# A nanobody against EspH, mutation by mutation

The starting design is a 126-residue nanobody (VHH) that rests all three of its CDR loops on the mycobacterial ESX-1 secretion-associated protein EspH.

Target sequence: MDNVADLDAVHDYHGHEAVDDDFVFDASDAVDATDEEQTPVIQAINPPGTVAVTAYLGGSVAHVDLDPKVTTLTESQLAEEIRVVAGVAAKRASAVVHVGVVNMFVEQGMDLRDARDFVETNMPFATPDQADEADLALIARHSEPED

Starting design: QVQLVESGGGLVQAGGSLRLSCAASGNISNIILMGWYRQTPGSQRELVATIAVGPRGYAGNTNYVDSVKGRFTISGDNAKNTVYLQMSSLKPEDTAVYYCNLKKLNVDVVVVYDYWGQGTQVTVSS

All structures and binding outcomes here are computed predictions, with no experimental measurement behind them. Residues are numbered sequentially along each chain, not by an antibody scheme.

The starting interface is mostly hydrophobic. In CDR1, I32 lies against target M104 and M123, and L33 against target F105 and Q108. CDR2 residues A52 and A59 gather with framework N61 around target F118, while binder P55 meets target N122 and M123. Framework Y37 hydrogen-bonds to target Q108. CDR3 lays L105, V107, V109 and V110 across a surface that includes target P40, L57, G58, V97, V101 and F125.

Each mutant is made from, and compared with, the parent sequence, meaning the best design so far.

## The loops around target F105, G58 and M104

The L33V+V53L mutant's predicted grip on the target is looser than before. In the parent sequence, L33 of CDR1 rests on target F105 and Q108, and V53 of CDR2 only grazes target F118 and M123. The mutant cannot be placed reliably on the target. Valine may be too short to reach the target helix, or leucine may crowd CDR2, but the two effects cannot be separated. Neither mutation is kept.

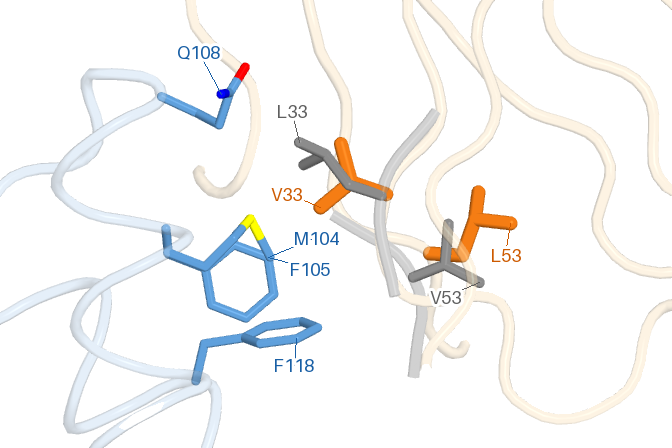
L33V+V53L near target M104, F105, Q108 and F118, with old side chains in gray, new ones in orange and target residues in blue. The close-ups each come from a single predicted structure, whose polar contacts are dashed; the discussion ignores those that don't recur across predictions.

For the D108N+V111T mutant, the interface is predicted to bind better. In CDR3, D108 only brushes target T39, P40, L57 and G58, whereas N108 hydrogen-bonds to the backbone of target G58. Asparagine has about the same shape as aspartate but is neutral and can donate a hydrogen bond, which plausibly suits this uncharged patch. Binder position 111 goes from no lasting contact to a light touch on target M104, and the pose shifts so that binder L105 and V112 also settle against that methionine. The credit belongs to the pair, and both enter the parent sequence.

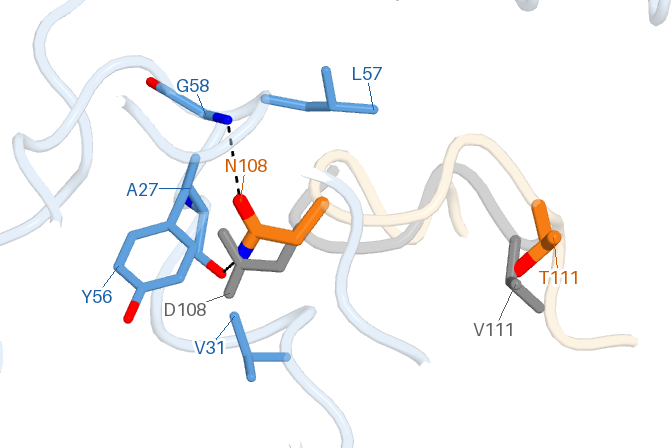
D108N+V111T, shown with target A27, V31, Y56, L57 and G58.

With I31M+V110S, the binder is expected to bind far less tightly. I31 of CDR1 has only a glancing contact with target F25, but V110 of CDR3 sits against V97, G100 and M104 on one face of a target helix. The mutant has no dependable pose. A small polar serine would probably cover that nonpolar face poorly, although I31M may share the blame. The pair is dropped.

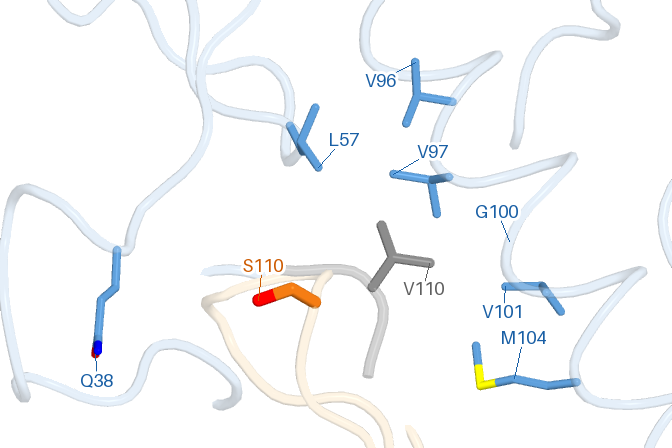
V110S among target L57, V97, G100, V101 and M104.

## The edges of the interface

Should Y58F be made, recognition of the target is predicted to continue essentially unaltered. The pose shifts, but neither ring at this CDR2 position keeps a contact with EspH, so the lost hydroxyl seems to matter little. The parent sequence retains Y58.

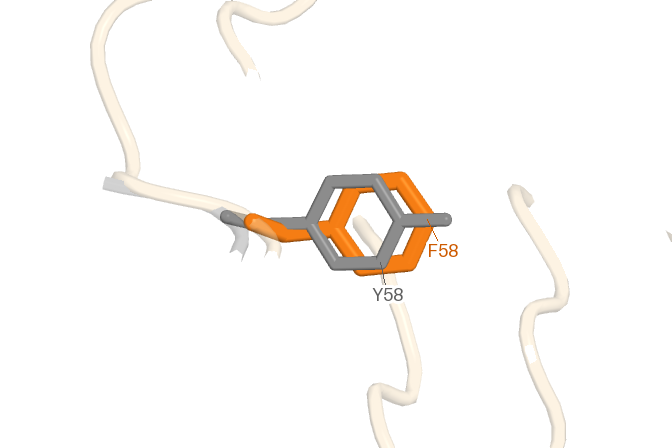
Y58F, with no target residue close enough to be drawn.

The computed effect of T111L on binding is strongly detrimental. T111 in CDR3 only skims target M104, yet with leucine there, no convincing complex forms. So light a contact does not explain so large a loss. One possibility is that the loop's shape depends on a side chain branched at the beta carbon, as threonine and the original valine both are and leucine is not. T111 stays.

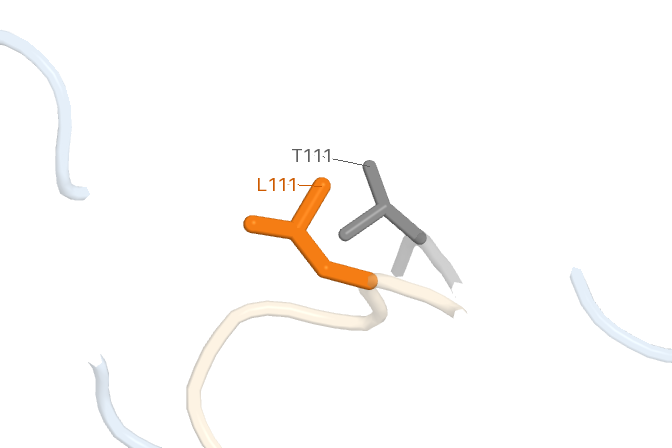
T111L, with no target residue within drawing range.

Carrying N30Y+N106Y, the modelled complex appears less stable than that of the parent sequence. N30 of CDR1 lies on target F25 and hydrogen-bonds to the backbone of target D26, while N106 of CDR3 contacts target A30 and bonds to its backbone. Neither tyrosine holds a contact, and in the shifted pose binder V109 leaves target P40. Compact amides seem to fit along this stretch of target backbone better than long rings. Both asparagines are retained.

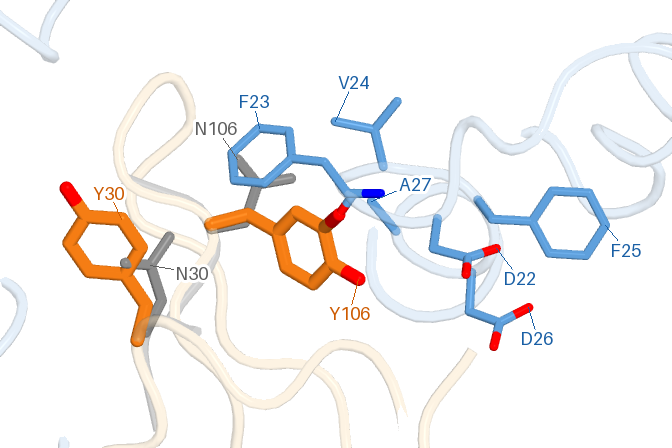
N30Y+N106Y beside the target stretch from D22 to A27.

The V107L+N108Y mutant's predicted grip is much looser than before. In the parent's CDR3, V107 presses on target V97 and N108 bonds to the backbone of target G58. The mutant finds no trustworthy placement. Enlarging two neighbors may overfill the site while also removing the bonding amide, but neither mutation is tested alone. Both are discarded.

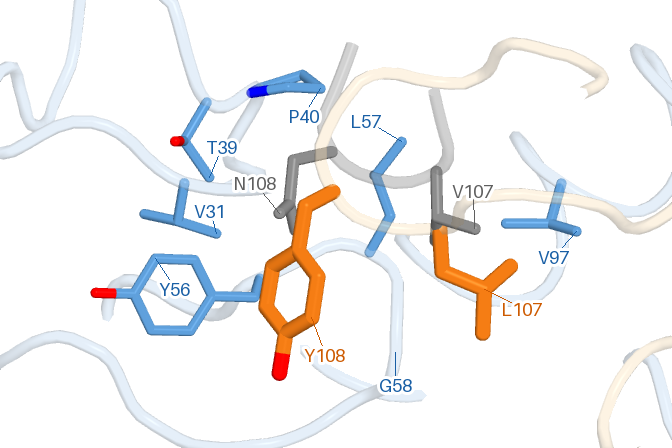
V107L+N108Y with target T39, P40, L57, G58 and V97.

## CDR2 beside target F118, N122 and M123

For the G54Q+R56F mutant, the interface is predicted to bind far worse. Binder G54 sits just within reach of target F118 and M123, and binder R56 lies against target D21, where opposite charges can attract. The mutant's pose is too uncertain to read. Glutamine may be too long for the space, or phenylalanine a poor partner for the acidic target loop. The parent sequence is unchanged.

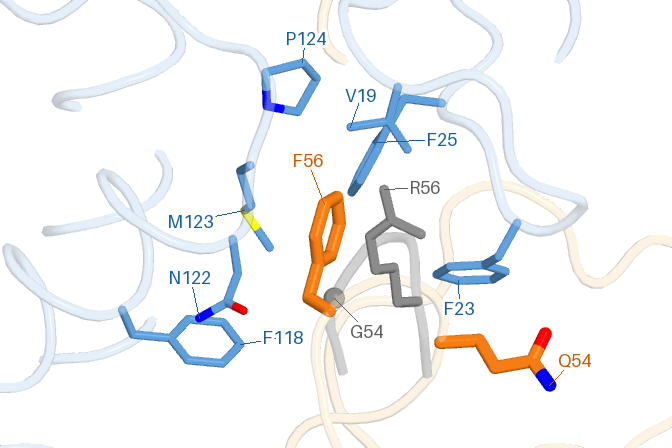
G54Q+R56F near target F23, F25, F118, N122 and M123.

With G54S, the binder is expected to bind more tightly. The pose adjusts, and where glycine only grazes target F118 and M123, serine fits against target N122. The position evidently has room for a small side chain, and serine probably fills a gap beside a polar neighbor. S54 joins the parent sequence.

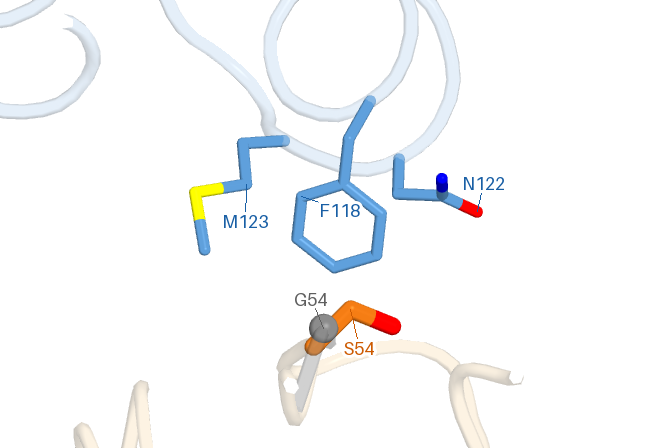
G54S next to target F118, N122 and M123.

## CDR3 on target P40 and the V97 helix, and the CDR2 rim

Should V109I+Y115L be made, predicted recognition stays about the same. Binder V109 rests on target P40, while the isoleucine only brushes target A33 and P40. Position 115, late in CDR3, has no lasting contact in either form. As the pose shifts, framework N61 loses target F118 and framework N63 loses target G109. The contacts do not show why these losses cost so little. The pair is not adopted.

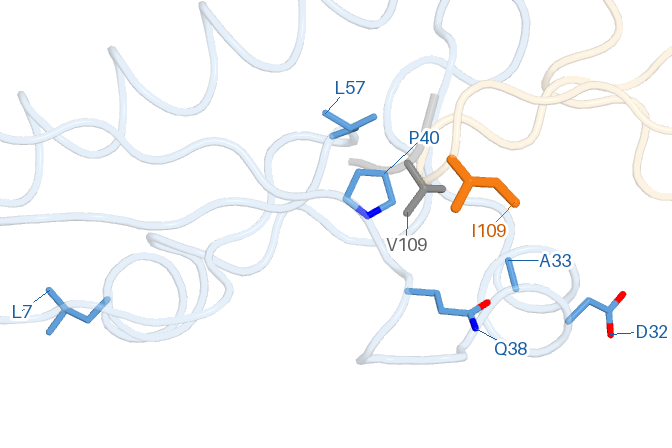
V109I with target A33, Q38, P40 and L57.

The predicted effect of I32V+V110H on binding is severely detrimental. In the parent sequence, I32 of CDR1 leans on target M123, and V110 of CDR3 covers target V97, G100 and M104. No reliable pose emerges for the mutant. Target G100, having no side chain, probably leaves a shallow hollow that suits valine better than a larger, more polar histidine. Shortening binder I32 may also contribute. Neither change is kept.

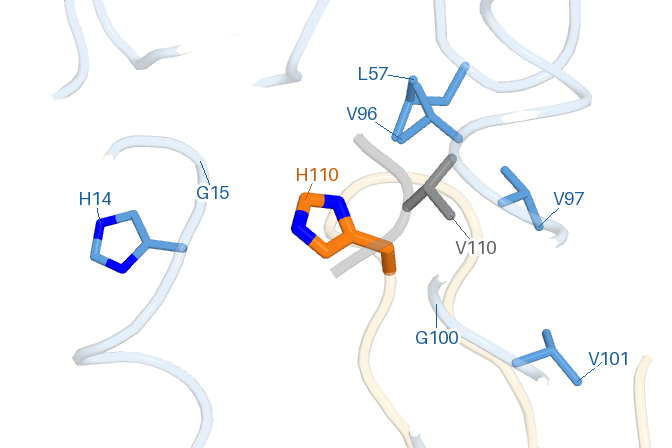
V110H facing target L57, V96, V97, G100 and V101.

Carrying V110Y+Y115D, the modelled complex appears far less stable than that of the parent sequence. Binder Y115 has no persistent target contact, so suspicion falls on replacing V110, which sits on the target helix, with a bulky ring. The mutant cannot be positioned with confidence, however, and a new charge at 115 could disturb CDR3 itself. Both mutations are set aside.

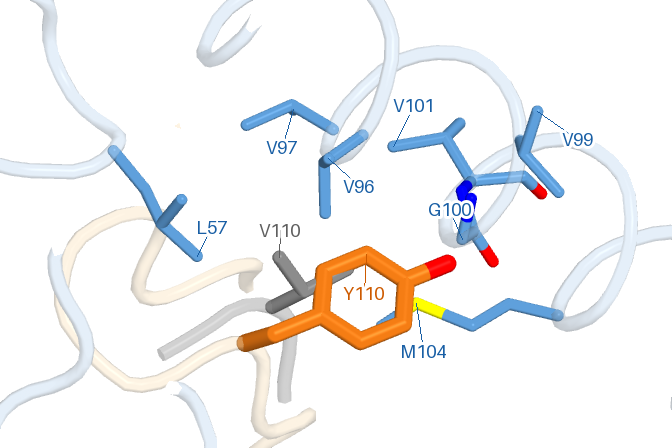
V110Y against target L57, V97, G100, V101 and M104.

The R56A mutant's computed grip is looser than before. In the current parent sequence, this CDR2 arginine touches target N122 only lightly. Alanine holds no contact, and the pose moves. That small difference hardly accounts for the result, though losing a positive charge may weaken longer-range attraction to this acidic target. R56 stays.

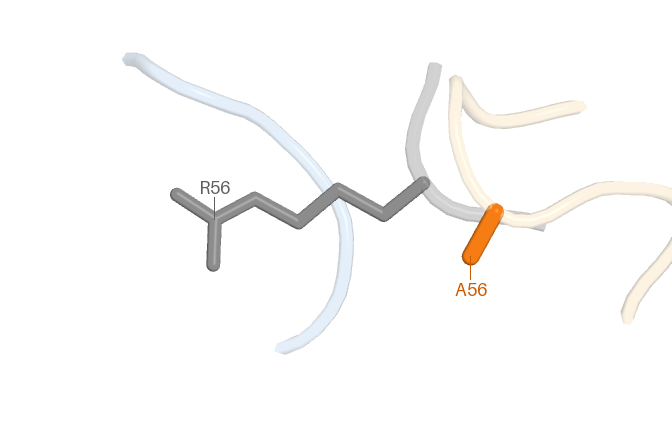
R56A, with no target residue near enough to appear.

For the V110W+D114L mutant, the interface is predicted to bind much worse. D114 of CDR3 makes no stable contact with EspH, while V110 again gives up its seat on target V97, G100 and M104, and no credible pose results. Tryptophan is probably too large for that site, although D114L could also alter the loop. The parent sequence stands.

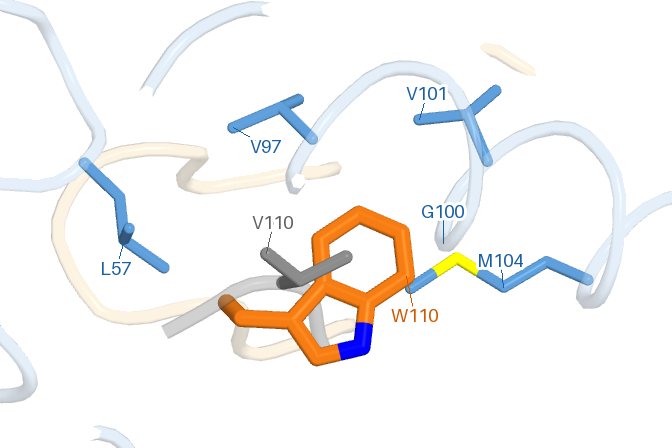
V110W beside target L57, V97, G100, V101 and M104.

With Y58F, now in a parent sequence containing S54, the binder is expected to bind about as tightly. Again neither ring engages the target. The pose shifts and binder A52 loses its contact with target F105, at no evident cost. Y58 is retained.

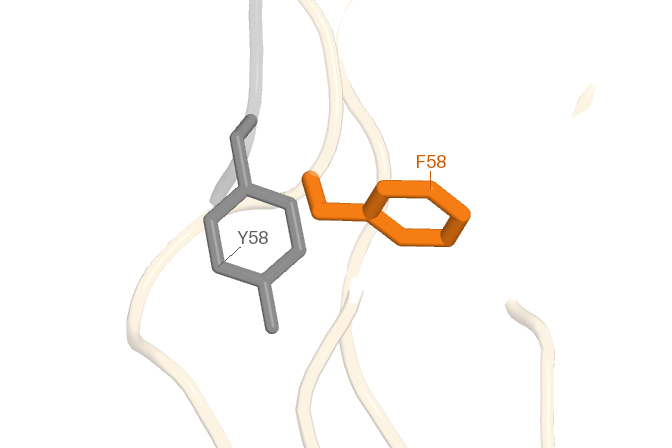
Y58F in CDR2, with no target residue close enough to show.

## Around target Q108, T39 and F105

Should K103T be made, recognition of the target is predicted to deteriorate. K103, at the base of CDR3, lies against target Q108, and threonine does not hold that contact. Binder S54 gains a contact with target F118 in the shifted pose, apparently without making up the difference. Lysine's reach, its charge or both may matter. K103 is kept.

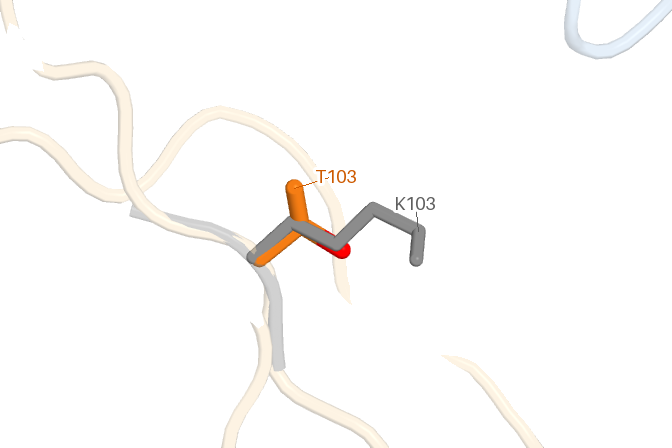
K103T, with no target residue in drawing range.

The predicted effect of V109R on binding is favorable. This CDR3 position trades a nonpolar contact with target P40 for a hydrogen bond to target T39. The pose also shifts in CDR1's favor: binder N30 and I32 come against target F25, and N30 bonds to the backbone of target D26. Arginine's length and charge plausibly suit this polar edge of an acidic target, though part of the gain may come from the CDR1 contacts. R109 enters the parent sequence.

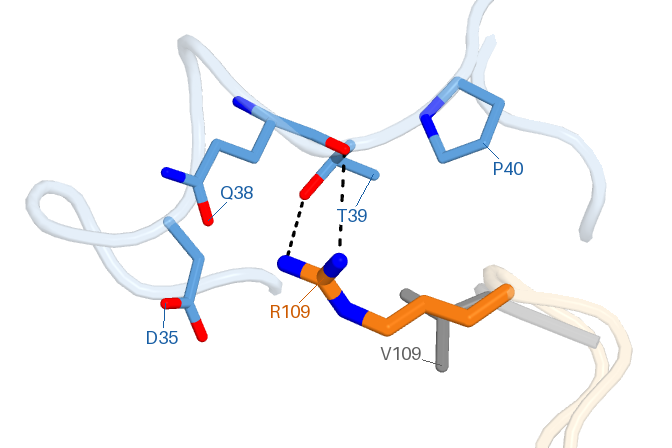
V109R with target D35, Q38, T39 and P40.

Carrying A52L+R109V, the modelled complex appears far less stable than that of the parent sequence. In CDR2, L52 keeps alanine's contacts with target F105 and F118 and adds target M110. In CDR3, V109 returns to target P40 without the bond to target T39, and V107 loses target A27. Undoing the favorable arginine probably explains part of the drop. Its size suggests that leucine may also crowd the aromatic patch despite touching more of the target, but A52L is not tested alone. Neither mutation is carried forward.

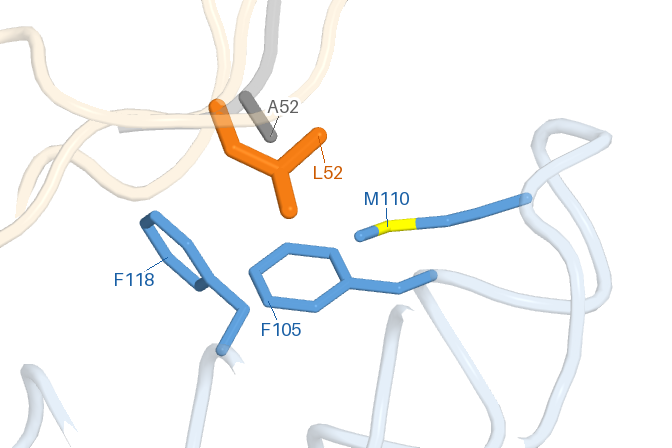
A52L against target F105, M110 and F118.

## The whole interface

The best design carries G54S+D108N+V109R+V111T. It is predicted to bind far better than the starting design, and its interface is modelled with confidence.

Final sequence: QVQLVESGGGLVQAGGSLRLSCAASGNISNIILMGWYRQTPGSQRELVATIAVSPRGYAGNTNYVDSVKGRFTISGDNAKNTVYLQMSSLKPEDTAVYYCNLKKLNVNRVTVYDYWGQGTQVTVSS

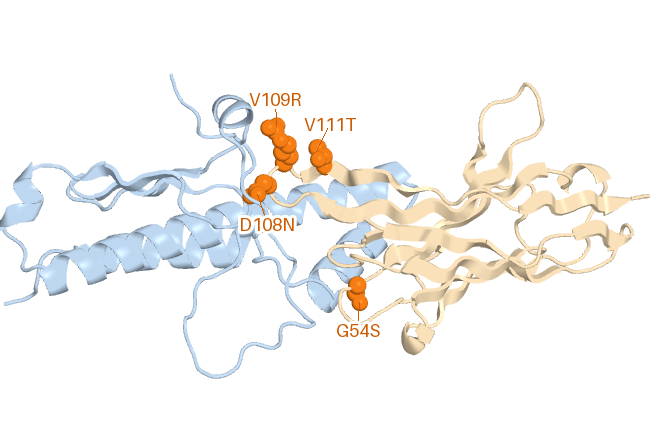
The final complex, with the target in pale blue, the binder in pale orange and the side chains of G54S+D108N+V109R+V111T as orange spheres.

The predictions favor a binder that covers the target helix from V97 to F105 with medium-sized aliphatic side chains, here L33, L105, V107, V110 and V112. Beside these, small A52 and A59 meet target F118, and a serine at 54 fits against target N122. Binder I32, P55, L105 and V107 also gather around target F25.

Around this core, the predictions favor hydrogen-bonding side chains: asparagines at binder positions 30, 63 and 108 for the backbone of target D26, Q108 and G58 respectively, and arginine at 109 for target T39. They also favor keeping the long, positive R56 and K103, while position 58 accepts tyrosine or phenylalanine.

The predictions disfavor leucine at binder position 111 and, on the evidence of paired mutations only, bulkier residues at 30, 52, 54 and 106 to 108. Their most consistent warning concerns binder V110. Every mutant with a polar or aromatic residue there fares far worse, although each carries a second mutation, so the favored choice over target G100 remains a compact, nonpolar valine.